Interviewer: The target is a polymerase beta nucleotidyltransferase domain-containing protein from Pseudomonadota.

Its sequence is: MKYGLSVQVIDQLRAVFSRYPDIKLVYLFGSRAAGNFRDGSDIDLAVLAPTMTESAFTALWNEVDSLPLVFKVDCIHFEQLENAALKQKILDSGVKFYPA

The starting binder, a nanobody numbered sequentially along its chain, is: EVQLVESGGGLVQPGGSLTLSCAASGFTVSDDDMAWYRQAPGKKRELVAGILDGGVIVYMDSVKGRFTISRDNAKNSVYLQMNSLRAEDTAVYYCAAKGGGITGFEYWGQGTLVTVSS

A model of the two together, with the target as the first chain:
Amino acid sequence: MKYGLSVQVIDQLRAVFSRYPDIKLVYLFGSRAAGNFRDGSDIDLAVLAPTMTESAFTALWNEVDSLPLVFKVDCIHFEQLENAALKQKILDSGVKFYPA
Amino acid sequence: EVQLVESGGGLVQPGGSLTLSCAASGFTVSDDDMAWYRQAPGKKRELVAGILDGGVIVYMDSVKGRFTISRDNAKNSVYLQMNSLRAEDTAVYYCAAKGGGITGFEYWGQGTLVTVSS
């Protein structure tokens, strides 16, 4: 297990990301990246995809949400964030999740 | 031994330009996440720009359109071109590297001072 996640969960998420060529990088952030998570903690993912359209990101989000996971997965489109403090926190403390 | 050495800081008038350089040794810049941070007196250190794995470039909104990060793999160096400088850009600028799959930026240079003043 890594970040409290099984290999199967990690592989399912990465398989989704691999179908979207606009995705250049995905960071895991939040409590799981920091190592202070609880058993039911969300999976917080920042998707770095400068050329990805809003509609393509919505399709990605729906596909992730459809995965049969017991965890809530929060995907954000990094380039669309307006919160500078959150952007910095993601880059300061985030862990490369995709590509492997 | 990993080292990062910044250069190119100085005194510049508002609206002016500077190019900062970060020479790296002990690792290959193209294999790592690299970033520029800055720290103004009495402020927390803040991210300015990053050039990340896969060539992904990020900018904070305060510098977007004015600053350009780039990498020269032959010189194992990262650059920050700063244009249209403002007084609020005055800070010590640091080059940083993540050092592989480690969380956070592990390696830091000594910093180079940029002063924007009339």

Where do they meet?

Designer: All structures and binding changes here are computed predictions, not observations. The site spans target strands bearing Leu25, Tyr27 and Lys96, and a helix bearing Lys87, Gln88, Leu91 and Asp92. Both the nanobody's CDR loops and its framework touch it.

Interviewer: Should L52R with G104T be avoided?

Designer: Yes, predicted binding drops. Binder Leu52 in CDR2 rests against target Leu25 and Tyr27, while Gly104 in CDR3 shares a backbone hydrogen bond with target Asp92. The mutant has no reliable pose, and either swap could be responsible. The start remains the current lead.

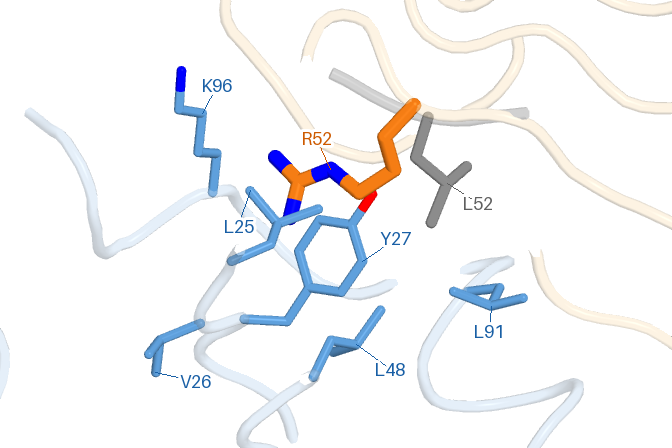
L52R near target Leu25, Tyr27 and Leu91, with the old side chain gray, the new one orange and target residues blue. Here and below, any dashes link polar atoms that lie close in one sampled model; only those that persist from model to model count as bonds in the text.

Interviewer: What is expected of D53N with T103W?

Designer: Binding is expected to be impaired. Binder Asp53 in CDR2 lies against target Leu25 and forms a salt bridge with Lys96, which neutral asparagine cannot keep. Tryptophan adds bulk where Thr103 in CDR3 only grazes the target. The mutant cannot be placed confidently, so both are just possible causes.

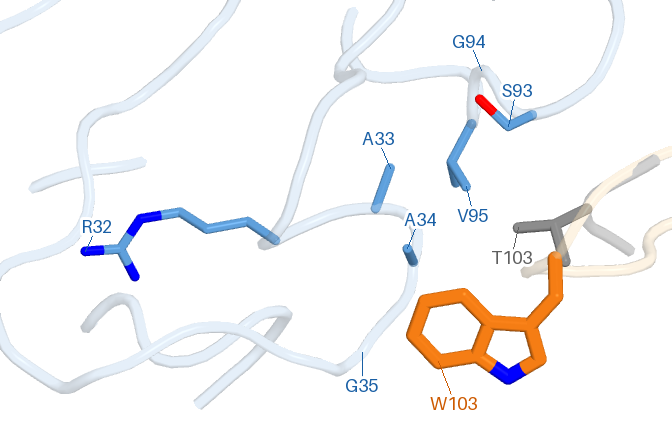
T103W near target Ala33, Ser93 and Val95.

Interviewer: Is T103S with F105Y predicted to bind weaker or stronger?

Designer: Stronger, in the prediction, making this the current lead. Binder residue 103 goes from brushing target Ala33, Asp92 and Val95 to brushing Asp92 and Ser93, and either ring at 105 grazes Leu91 and Asp92. Binder Lys98 gains a hydrogen bond to the target's Asp92 backbone. CDR3 may settle better, though neither swap can be credited alone.

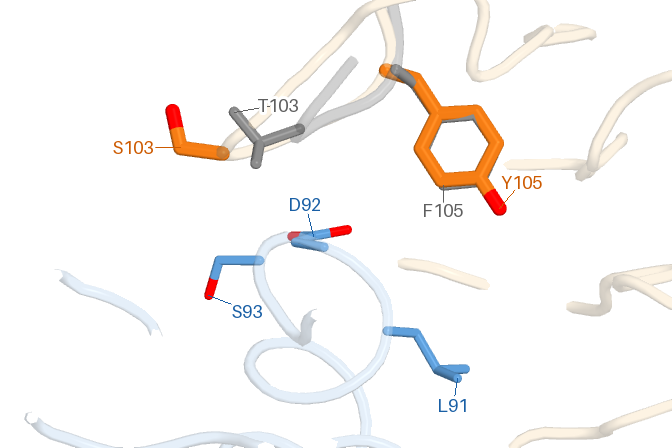
T103S and F105Y beside target Leu91, Asp92 and Ser93.

Interviewer: Does K98L hurt binding?

Designer: Yes, it is predicted to hurt badly. Lysine's amine lets this CDR3 residue donate that hydrogen bond to the target's Asp92 backbone, and leucine's side chain has no donor. That plausibly explains the loss, although no dependable pose emerges.

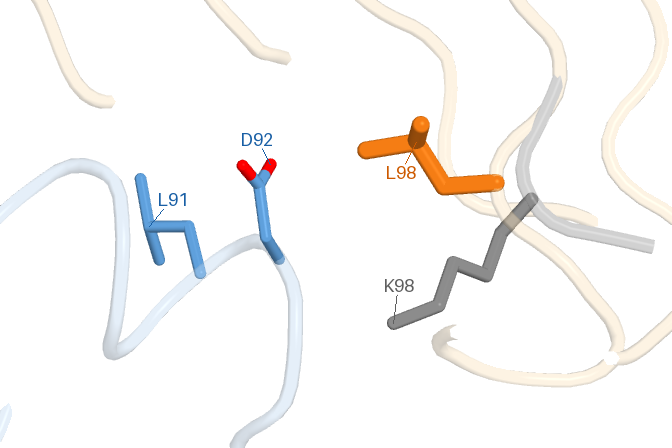
K98L beside target Leu91 and Asp92.

Interviewer: What are Y59F and I102L together likely to do?

Designer: They are expected to diminish binding. Tyr59 in CDR2 only skims target Lys87, and Ile102 in CDR3 skims target Asp92 and Ser93. The mutant's placement is uncertain, and such light contacts don't explain the result.

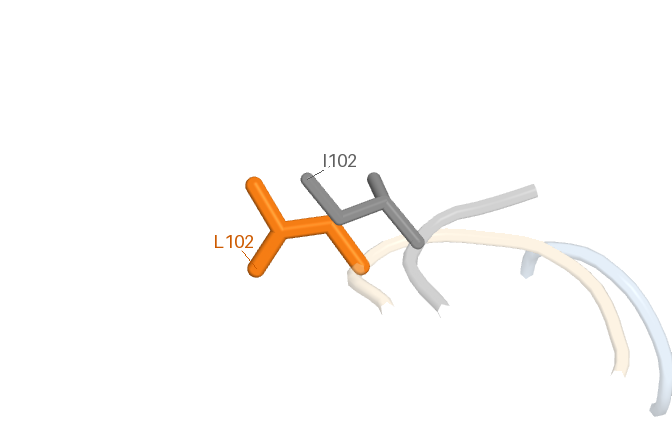
I102L, with no target residue near enough to draw.

Interviewer: Should D33P be avoided?

Designer: No, it greatly boosts predicted binding and joins the current lead. Aspartate and proline at this CDR1 position both just graze target Tyr27, but other contacts shift. Binder Asp53 gains a hydrogen bond to Tyr27 and loses its salt bridge with target Lys96. Binder Lys98 switches its bond from the backbone of target Asp92 to Gly94, and binder Val58 leaves target Phe78. Proline may stiffen the loop, or removing a negative charge may help Asp53 approach Tyr27.

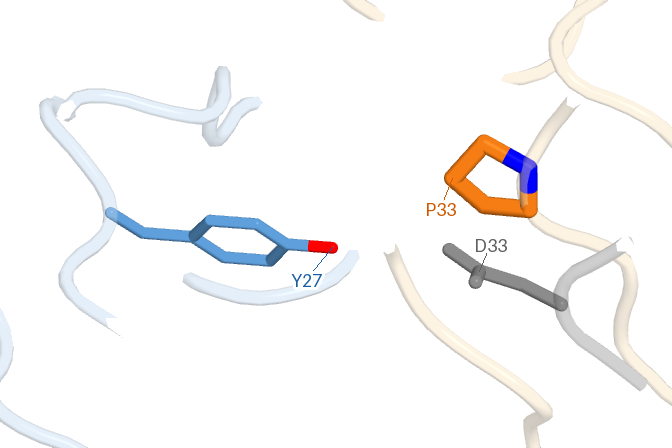
D33P beside target Tyr27.

Interviewer: How should P33W with D53M compare with the current lead?

Designer: Predicted binding is much impaired. Methionine cannot replace binder Asp53's hydrogen bond to target Tyr27, and tryptophan may crowd the spot where proline lightly meets that ring. Without a trustworthy pose, both explanations are inferences.

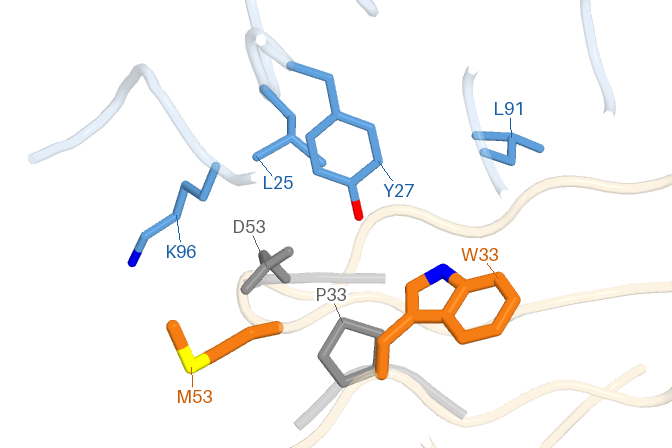
P33W and D53M near target Leu25, Tyr27 and Lys96.

Interviewer: Would L52H with I102T be expected to bind weaker or stronger?

Designer: Far weaker, as modelled. Binder Leu52 nestles against target Leu25, Tyr27 and Leu91. Histidine keeps the last two and hydrogen-bonds to Tyr27, but loses Leu25. Binder residue 102 stays peripheral. Elsewhere, binder Arg45 loses its backbone bond to target Gln88, while binder Val58 regains target Phe78 and binder Lys98 regains target Asp92. The added contacts apparently don't offset the losses.

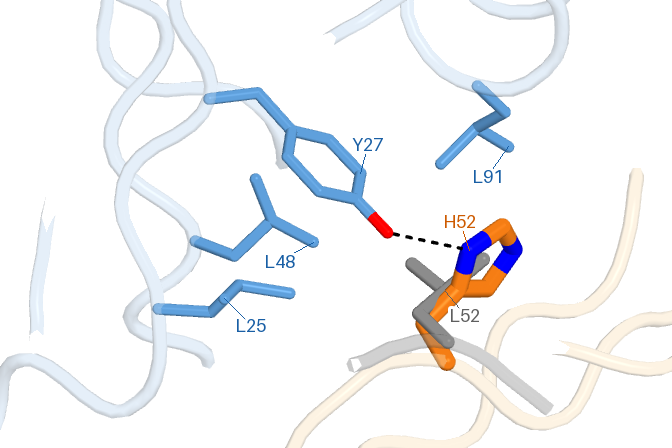
L52H among target Leu25, Tyr27 and Leu91.

Interviewer: Does L52E hurt binding?

Designer: Yes, severely, in the prediction. No reliable pose results, but glutamate would put a charge on the greasy patch that leucine covers, probably shedding water with little in return.

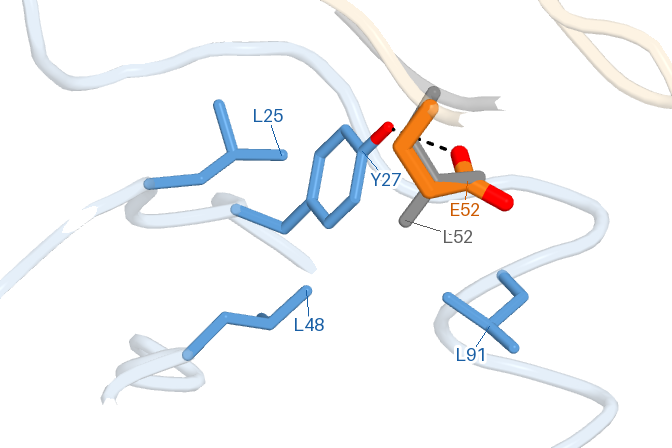
L52E facing target Leu25, Tyr27 and Leu91.

Interviewer: What is L52E likely to do alongside V56T?

Designer: The pair sharply diminishes predicted binding. Val56 in CDR2 leans on target Lys24 and Leu25, and threonine makes it more polar. The new contacts are uncertain, and since L52E alone is so costly, this says little about V56T.

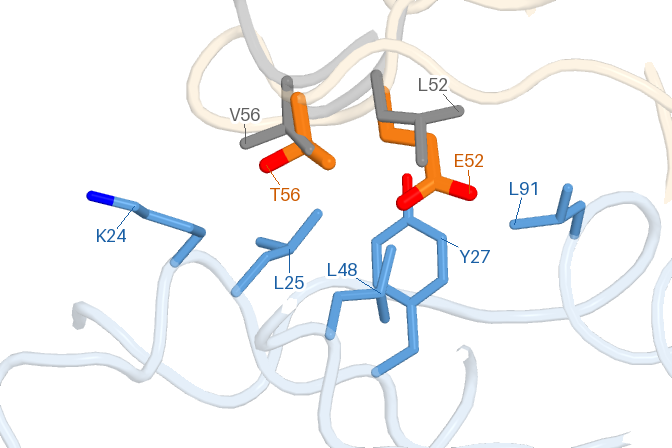
L52E and V56T near target Lys24, Leu25 and Tyr27.

Interviewer: Should L52K be avoided?

Designer: Yes, predicted binding falls steeply, with no convincing pose. Since both charges fare badly here, the problem is probably the loss of leucine's nonpolar fit against target Leu25, Tyr27 and Leu91.

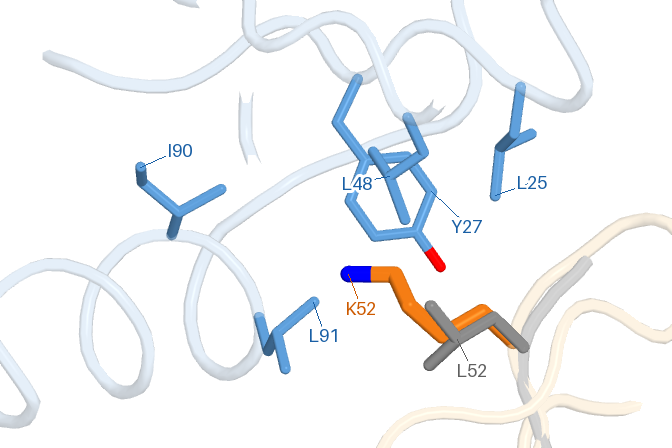
L52K near target Leu25, Tyr27 and Leu91.

Interviewer: What is the expected outcome of D31L with G104S?

Designer: Likely comparable to the current lead, which stays. Position 31 in CDR1 has no lasting target contact either way. Binder Ser104 only brushes target Asp92, where glycine makes a backbone hydrogen bond, so that bond seems dispensable in this mutant.

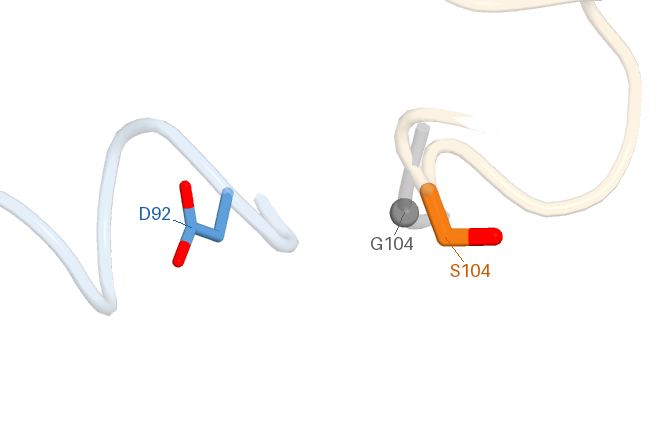
G104S beside target Asp92.

Interviewer: Is the L52T mutant predicted to bind weaker or stronger?

Designer: Much weaker, as computed. The pose is unresolved, but threonine is shorter and more polar than leucine and probably cannot span target Leu25, Tyr27 and Leu91. Being uncharged seems not to be enough.

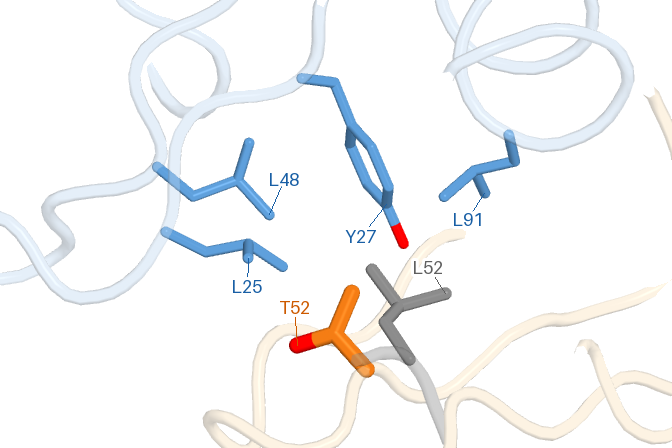
L52T opposite target Leu25, Tyr27 and Leu91.

Interviewer: Does V56L with S103M hurt binding?

Designer: No, predicted binding is essentially unchanged, and neither swap is kept. Binder Leu56 reaches target Leu48 as well as Lys24 and Leu25. Binder Met103 trades serine's hydrogen bond to the target's Ser93 backbone for packing against Ala34 and Ser93. However, binder Leu52 loses target Tyr27 and binder Val58 loses target Leu91, so gains and losses may cancel.

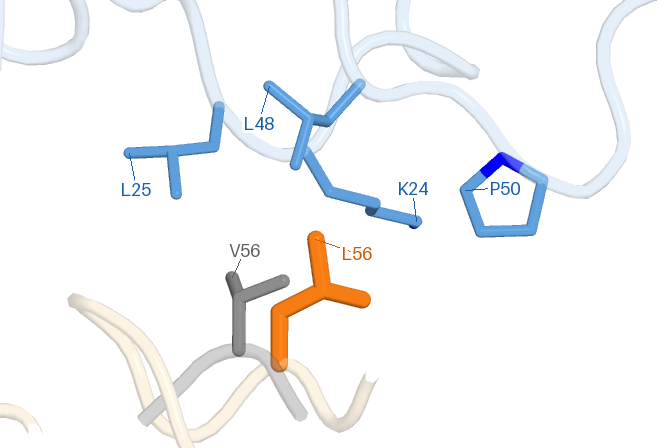
V56L near target Lys24, Leu25 and Leu48.

Interviewer: What is I102K with S103A likely to do?

Designer: Likely nothing, so the current lead stands. Binder Ile102 grazes target Ala33 and Ser93 through Val95, whereas lysine finds no stable contact. Binder Ala103 loses the hydrogen bond but sits against target Ser93, suggesting the hydroxyl is optional.

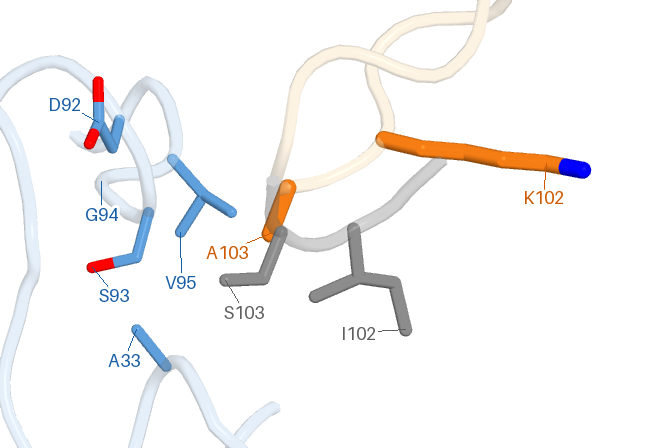
I102K and S103A near target Ala33, Ser93 and Val95.

Interviewer: Should I102R with E106Q be avoided?

Designer: No, the pair boosts predicted binding and is carried forward. Binder Arg102 only skims target Gly94 and Val95, and CDR3 position 106 has no steady contact before or after. Binder Lys98 regains its bond to the target's Asp92 backbone, but that also happens in mutants that don't improve. Both swaps make CDR3 more positive, which might suit Asp92, though the contacts don't settle the cause.

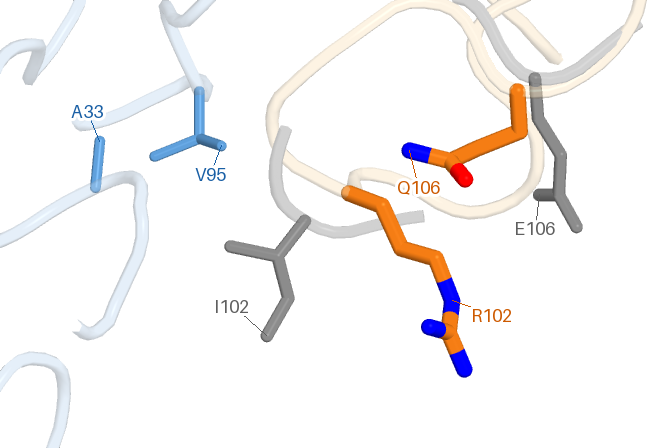
I102R and E106Q with target Ala33 and Val95.

Interviewer: How is D53G expected to compare with the current lead?

Designer: Predicted binding is greatly impaired, so the aspartate stays. Binder Asp53 lies against target Leu25 and Lys96 and hydrogen-bonds to Tyr27. Glycine, with no side chain, only brushes Leu25 and Tyr27. The lost bond and packing probably explain the drop, and glycine may also loosen CDR2.

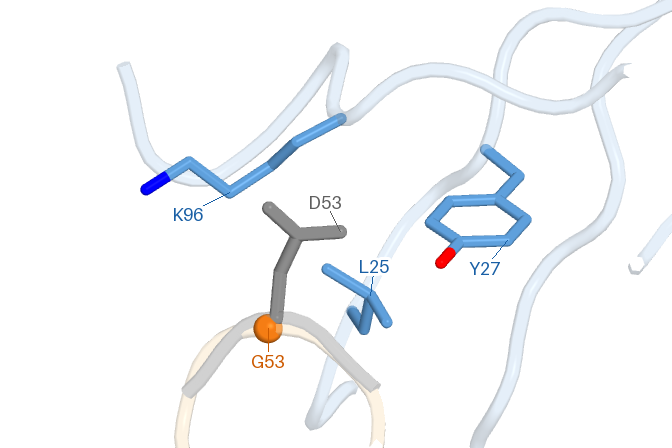
D53G near target Leu25, Tyr27 and Lys96.

Interviewer: Which design ranks best overall?

Designer: The one combining D33P, I102R, T103S, F105Y and E106Q. It is predicted to bind far better than the start, with a confidently modelled interface.

Its sequence is: EVQLVESGGGLVQPGGSLTLSCAASGFTVSDDPMAWYRQAPGKKRELVAGILDGGVIVYMDSVKGRFTISRDNAKNSVYLQMNSLRAEDTAVYYCAAKGGGRSGYQYWGQGTLVTVSS

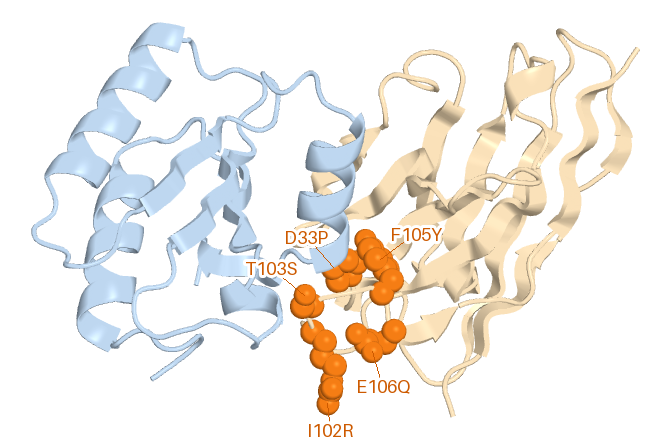
The whole final complex, with the target pale blue, the binder pale orange and side chains that differ from the start as orange spheres.

Interviewer: What does this target want from a binder?

Designer: The predictions favor leucine at binder position 52, covering target Leu25, Tyr27 and Leu91, with nonpolar neighbors at 56 and 58. They favor binder Asp53 for bonding to Tyr27, proline at 33, and Lys98 for reaching the backbone of target Leu91, Asp92 and Gly94. In the framework, binder Tyr37 bonds to target Asp92, Arg45 and Leu47 to target Gln88, and Asp61 pairs with target Lys87, though no swap tests these.

Binder positions 102 and 103 accept several kinds of side chain. The predictions argue against charged or polar residues at 52, losing the aspartate at 53, and replacing the amine at 98 with a hydrocarbon.